The target is an MGMT family protein from Marinomonas.

Target sequence: MTNQAIDNFKSQVFLILNNVPRGECIAYGELAALAGFPNHARQVGAMMKNLPKDTNLPWHRVVNARKRISFPENTEGYLRQKEKLEQEGWVIIGTKLAMKTD

Starting minibinder sequence: DSDEEVSQELKRVKRLLKLLRRALREGASKSTIRAFIRIIRNMLKNVYKKIGGSSDELKKIFKEFVKEFIELVKEFIEKFEDEEEDD

Here is the predicted structure of the unmutated complex.
């Protein structure tokens, strides 16, 4: 992947993610595919992990293909993501985004 | 399996069209809307290169999505053309 292609991929991932509405979620692989680069789920995951902690990007809406938080339970990342998802009406059971109440 | 690849790409186009329509309705910036249009246009170009060997059903779906895309692009043009004319 060229430097131009990497920059395009990143900008398209951020664009799409920033437009995933409150109360919705998207899988890493789906986000990569919508940005034009299917089979790049790992690269999307790396992008999310490299975001600054004070980012306004809704990284919390990105989950794995089984609709689960990827952080292990009770880690800082898990607790931060769980709190943000619950504020948007998700019911979280373990790591699973089980149900929307609103 | 060529049909499966085209079918998956069309599902992605469908989701992007939904995001574009929502962005237009919610007043997203001109640059945001233009970027979605570019992404969708590129994906439709890729499907176009493959669609000739696809089933008639997939060809029909593709044509419907192109029509919807054109309608959303017209809505974008009208929205921002009117804003510029007011100035």
């Amino acid at each position: 992947m060229t430097n131009q292609a990497i920059d395009n991929f990143k900008s398209q991932v951020f664009l799409i993610l920033n437009n995933v509405p409150r109360g919705e979620c998207i899988a890493y692989g789906e986000l990569a595919a919508l940005a034009g680069f299917p089979n790049h789920a790992r690269q999307v995951g790396a992008m999310m992990k490299n975001l600054p902690k004070d980012t306004n990007l809704p990284w919390h809406r990105v989950v794995n293909a089984r609709k689960r938080i990827s952080f292990p339970e009770n880690t800082e990342g898990y607790l931060r993501q769980k709190e943000k998802l619950e504020q948007e009406g998700w019911v979280i059971i373990g790591t699973k985004l089980a149900m929307k109440t609103d | 399996d060529s049909d499966e690849e085209v079918s998956q790409e069309l599902k992605r186009v469908k989701r992007l069209l939904k995001l574009l329509r929502r962005a237009l309705r919610e007043g997203a910036s001109k640059s945001t809307i233009r970027a979605f249009i570019r992404i969708i246009r590129n994906m439709l170009k890729n499907v176009y290169k493959k669609i000739g060997g696809s089933s008639d059903e997939l060809k029909k779906i593709f044509k419907e999505f192109v029509k919807e895309f054109i309608e959303l692009v017209k809505e974008f043009i009208e929205k921002f053309e009117d804003e510029e004319e007011d100035d």

All structures and changes in binding described here are computed, not measured.

The predicted effect of I77K on binding, judged against the starting design, is neutral. Position 77 lies in the binder's third helix, where neither isoleucine nor lysine keeps in contact with the target. The starting design remains the incumbent.

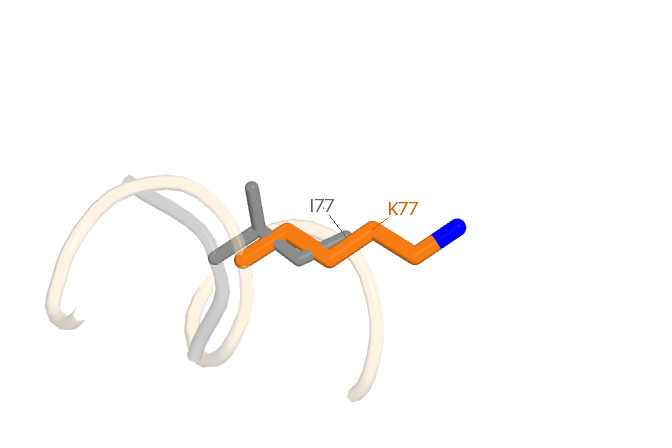
The I77K swap, with the old side chain gray and the new one orange; target residues, blue in other close-ups, are too distant to appear. The close-ups each come from a single predicted structure, whose polar contacts are dashed; the description keeps to bonds found in a majority of the models.

The R22K variant is dropped, as it is predicted to bind worse. Arg22, in the binder's first helix, rests against target Pro21, whereas Lys22 finds no lasting partner. Elsewhere, binder Arg12 gains a salt bridge to target Glu30, and binder Thr32 leaves target Leu15. Positive charge alone seems insufficient at position 22.

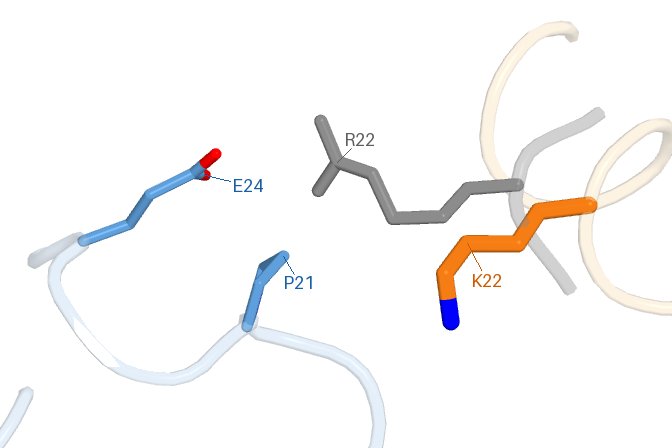
The R22K swap beside target Pro21 and Glu24.

Under R15E, predicted affinity falls steeply. Arg15, in the binder's first helix, forms a salt bridge with target Glu30, hydrogen-bonds to the backbone of target Cys25 and lies against target Ile26, Glu30 and Leu34. The variant cannot be placed reliably on the target. Glutamate probably forfeits both polar interactions and repels Glu30.

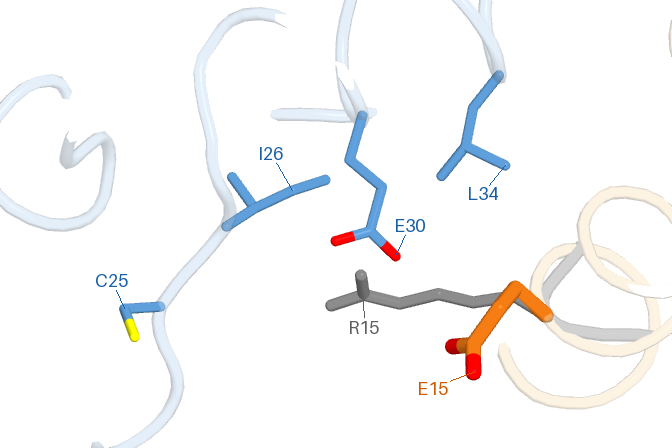
R15E laid onto the incumbent's pose, with target Cys25, Ile26, Glu30 and Leu34.

The M43L variant, modelled with the target, appears to be a much weaker binder. Met43, in the binder's second helix, touches target Leu34, and with leucine no dependable binding mode emerges. Both residues are hydrophobic, so the branched shape of leucine may be the difficulty.

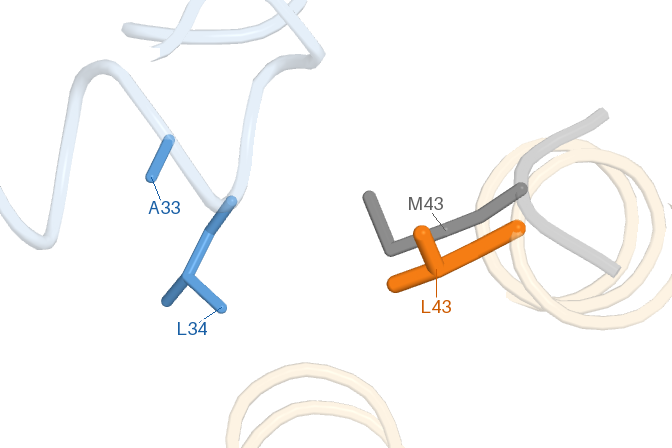
The M43L swap beside target Ala33 and Leu34.

Judged against the incumbent, the effect of R22W is a large reduction in predicted binding. The swap removes the arginine that meets target Pro21 and leaves the binder's placement uncertain. Since lysine also does worse, the site may favor arginine's combination of reach and a flat, charged tip.

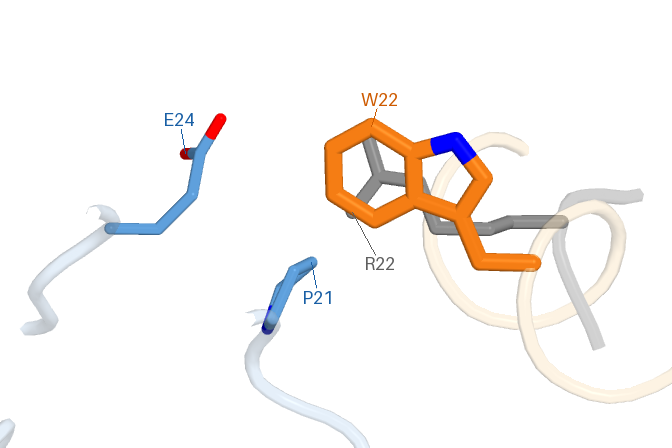
The R22W swap near target Pro21 and Glu24.

The R12W variant is kept as the new incumbent, with far better predicted binding. Arg12, in the binder's first helix, lies against target Ala33 and Leu34. Trp12 retains these contacts and also reaches target Pro38. Its broad indole ring plausibly covers this nonpolar patch better than a flexible, charged side chain does.

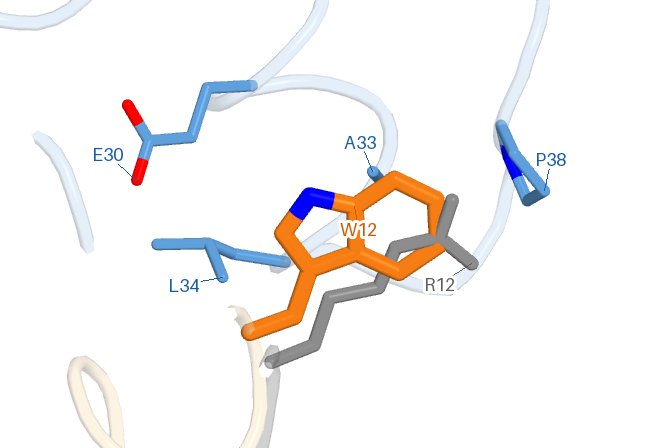
The R12W swap with target Glu30, Ala33, Leu34 and Pro38.

Under L19I, computed affinity holds about steady, and the incumbent stays. Either side chain at this first-helix position only grazes target Ile16 and Asn19, which may be why the change of shape matters little. Binder Thr32 loses its contact with target Leu15 at no evident cost.

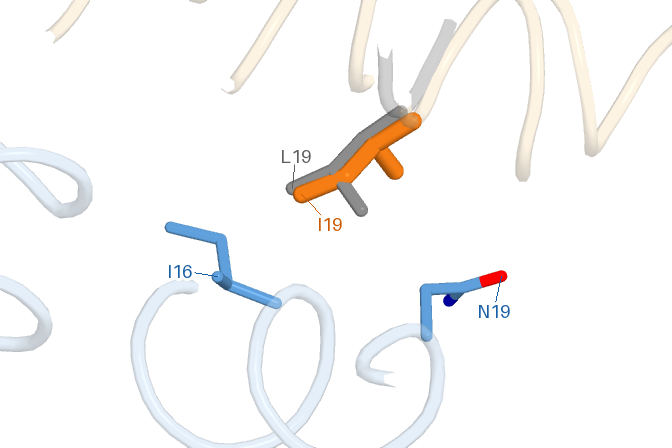
The L19I swap near target Ile16 and Asn19.

Modelled in the complex, the F36L variant looks much weaker as a binder. Phe36, in the binder's second helix, spans Leu15, Ile16 and Asn19 on a target helix, but the smaller leucine reaches only Leu15. Binder Ile39 picks up target Ile16, while binder Thr32 loses target Leu15. Reduced coverage of this helix is the likely cause.

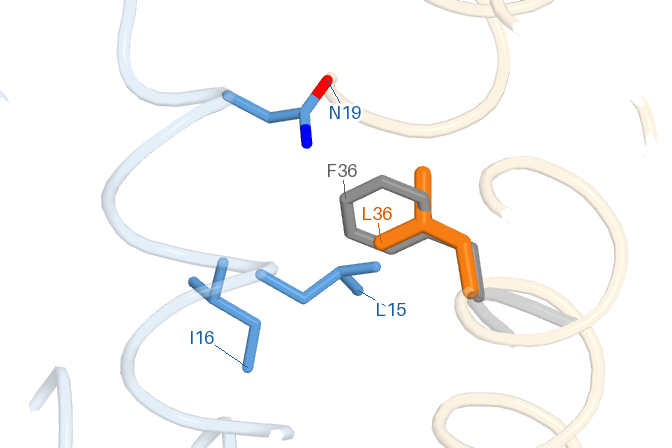
The F36L swap against target Leu15, Ile16 and Asn19.

The expected effect of A28R on binding is neutral, and the swap is not carried forward. Ala28, in a binder loop, has no persistent target contact, whereas Arg28 hydrogen-bonds to target Asn19. Such a bond may do little more than replace those that both groups make with water.

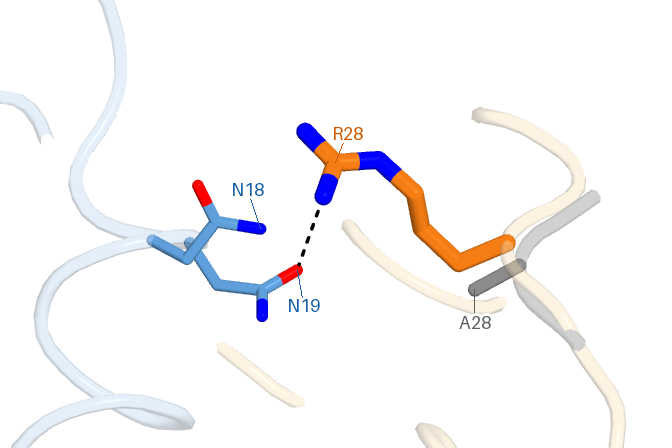
The A28R swap near target Asn18 and Asn19.

The F36Y variant is set aside, with far worse predicted binding. It adds a hydroxyl to the ring that covers target Leu15, Ile16 and Asn19, and no well-defined complex results. The extra length and polarity may fit poorly against this largely hydrophobic surface.

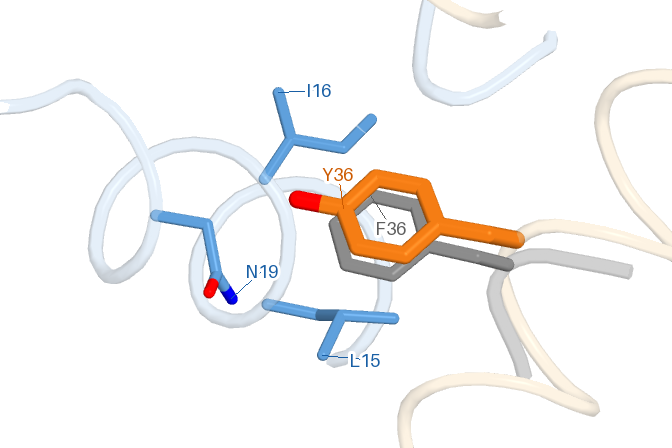
The F36Y swap against target Leu15, Ile16 and Asn19.

Under W12M, modelled affinity drops sharply. The incumbent's Trp12 covers target Ala33, Leu34 and Pro38, while the methionine variant has no trustworthy docked arrangement. Methionine is nonpolar but narrow and flexible, which suggests that hydrophobicity alone does not account for the advantage of tryptophan.

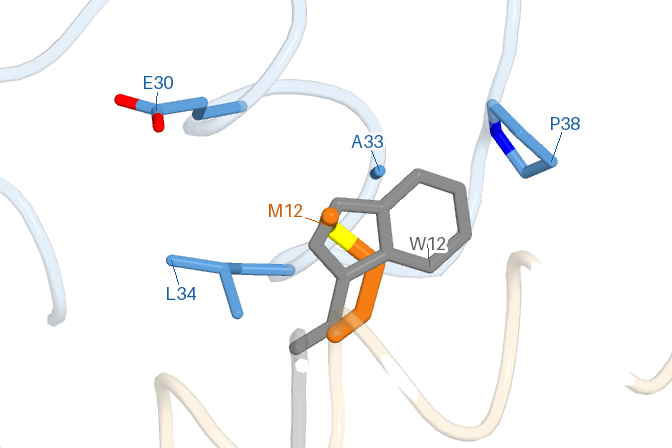
The W12M swap with target Glu30, Ala33, Leu34 and Pro38.

The W12I variant, as modelled, seems a far weaker binder. Its position on the target is also unresolved, so its contacts cannot be read. Short, branched isoleucine presumably cannot stretch from target Ala33 and Leu34 to Pro38 as the indole does. Trp12 is retained.

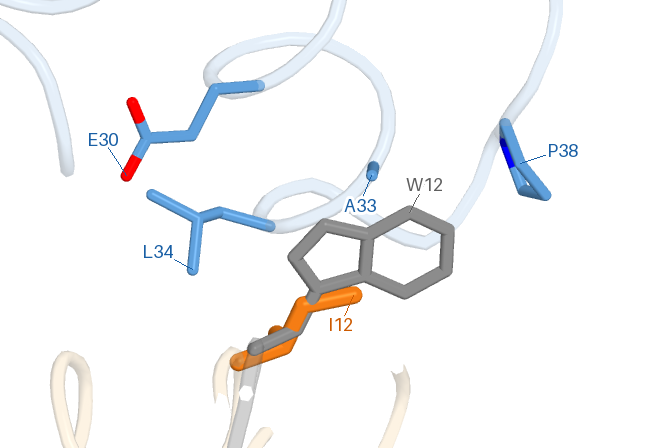
The W12I swap with target Glu30, Ala33, Leu34 and Pro38.

The predicted effect of M43H, relative to the incumbent, is an improvement. Like methionine, binder His43 sits against target Leu34, but it also hydrogen-bonds to the backbone of target Ala33 and Leu34. Binder Leu16 and Ile39 both gain contact with target Ile16. Backbone carbonyls near the end of a helix often lack partners, and histidine can donate a hydrogen bond where methionine and leucine cannot, which may explain the gain. The incumbent now carries R12W and M43H.

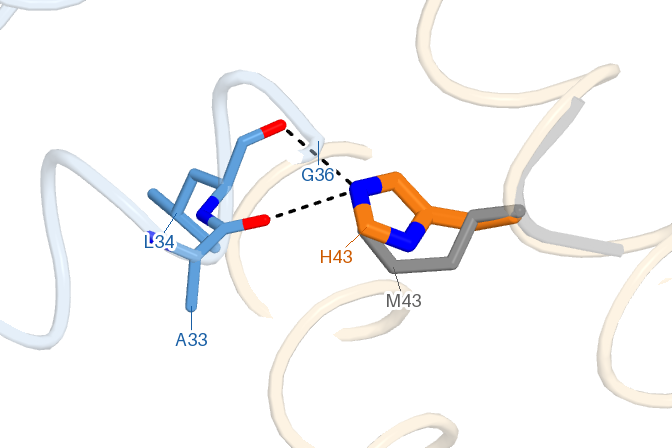
The M43H swap beside target Ala33, Leu34 and Gly36.

The F36L variant of this new incumbent is dropped, being predicted to bind worse. Binder Leu36 again holds target Leu15 but gives up target Ile16 and Asn19, and binder Thr32 again parts from Leu15. The aromatic ring's wider reach appears to matter even with His43 in the binder.

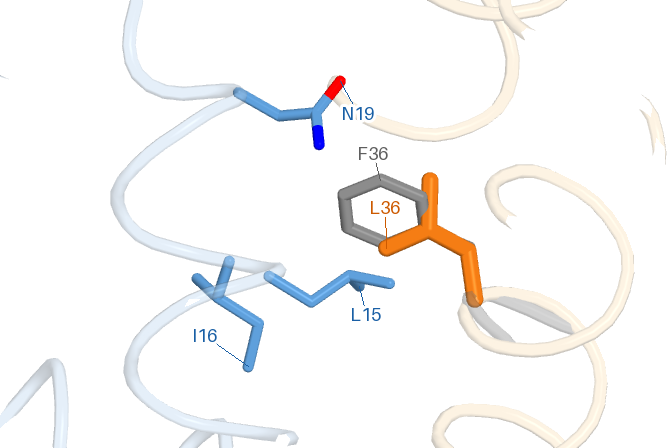
The F36L swap with target Leu15, Ile16 and Asn19.

Under L16R, expected affinity goes down by a wide margin. Leu16, in the binder's first helix, nestles against target Ile16 and Leu34, and the arginine variant yields no credible bound structure. A long, charged side chain is probably costly to bury among these hydrophobic neighbors.

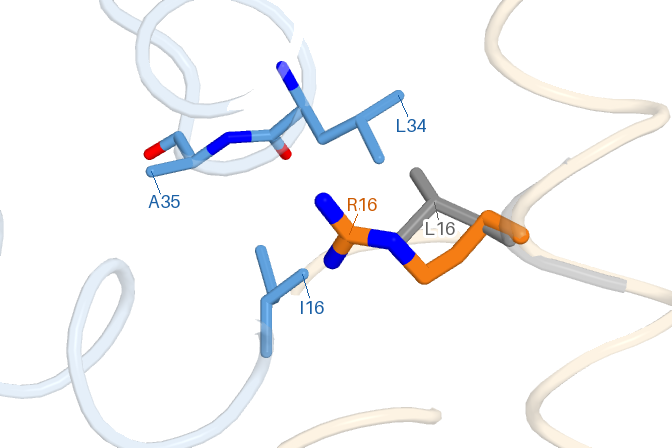
L16R laid onto the incumbent's pose, with target Ile16, Leu34 and Ala35.

The F36Y variant, now modelled with His43 present, is seemingly a much weaker binder. Tyr36 keeps phenylalanine's contacts with target Leu15 and Asn19 and adds a hydrogen bond to Asn19, but it loses target Ile16. Binder Leu19 settles against target Asn19, while binder Ile39 leaves target Ile16 and binder Arg22 loses a salt bridge to target Glu24. The new interactions apparently do not repay these losses, and the incumbent stands.

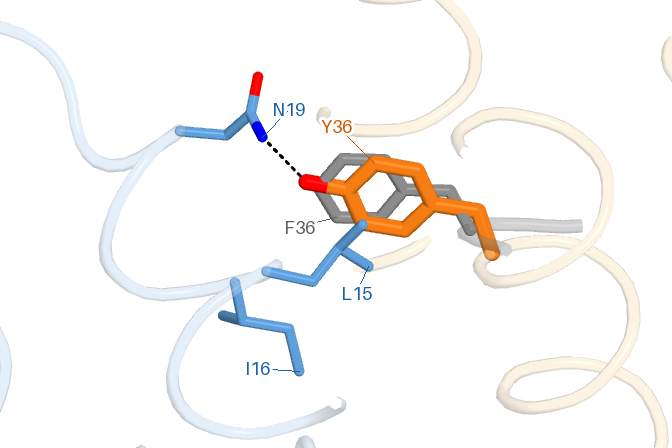
The F36Y swap with target Leu15, Ile16 and Asn19.

The best design overall carries R12W and M43H. It is predicted to bind far better than the starting design, and its interface is modelled with confidence.

Final sequence: DSDEEVSQELKWVKRLLKLLRRALREGASKSTIRAFIRIIRNHLKNVYKKIGGSSDELKKIFKEFVKEFIELVKEFIEKFEDEEEDD

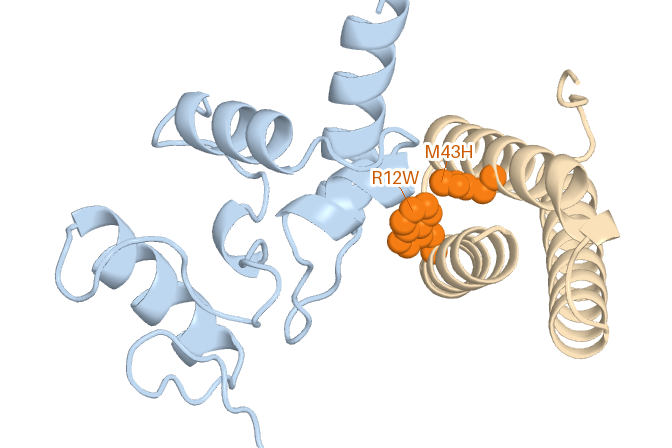
The whole final complex, with the target pale blue, the binder pale orange and the changed side chains, Trp12 and His43, as orange spheres.

The predictions favor a binder whose first two helices cover the target's nonpolar surface around Leu15, Ile16, Ala33 and Leu34. On the first helix, they favor tryptophan at position 12, broad enough to reach target Pro38, and a nonpolar residue such as leucine at 16. Arginine suits position 15, where it pairs with target Glu24 and Glu30 and bonds to the Cys25 backbone, and position 22, where it meets target Pro21 and Glu24. On the second helix, they favor phenylalanine at 36 and histidine at 43, which combines packing with hydrogen bonding to the target backbone. Binder Thr32, Ala35 and Ile39 complete the interface, although no variant tests them directly.

The swaps to avoid are those predicted to weaken binding: methionine, isoleucine or a return to arginine at binder position 12, glutamate at 15, arginine at 16, lysine or tryptophan at 22, leucine or tyrosine at 36, and leucine at 43. Those tried at 19, 28 and 77 make little difference. An added hydrogen bond is no guarantee of a predicted gain, and here it accompanies one only where it engages the target backbone and the nonpolar packing is preserved.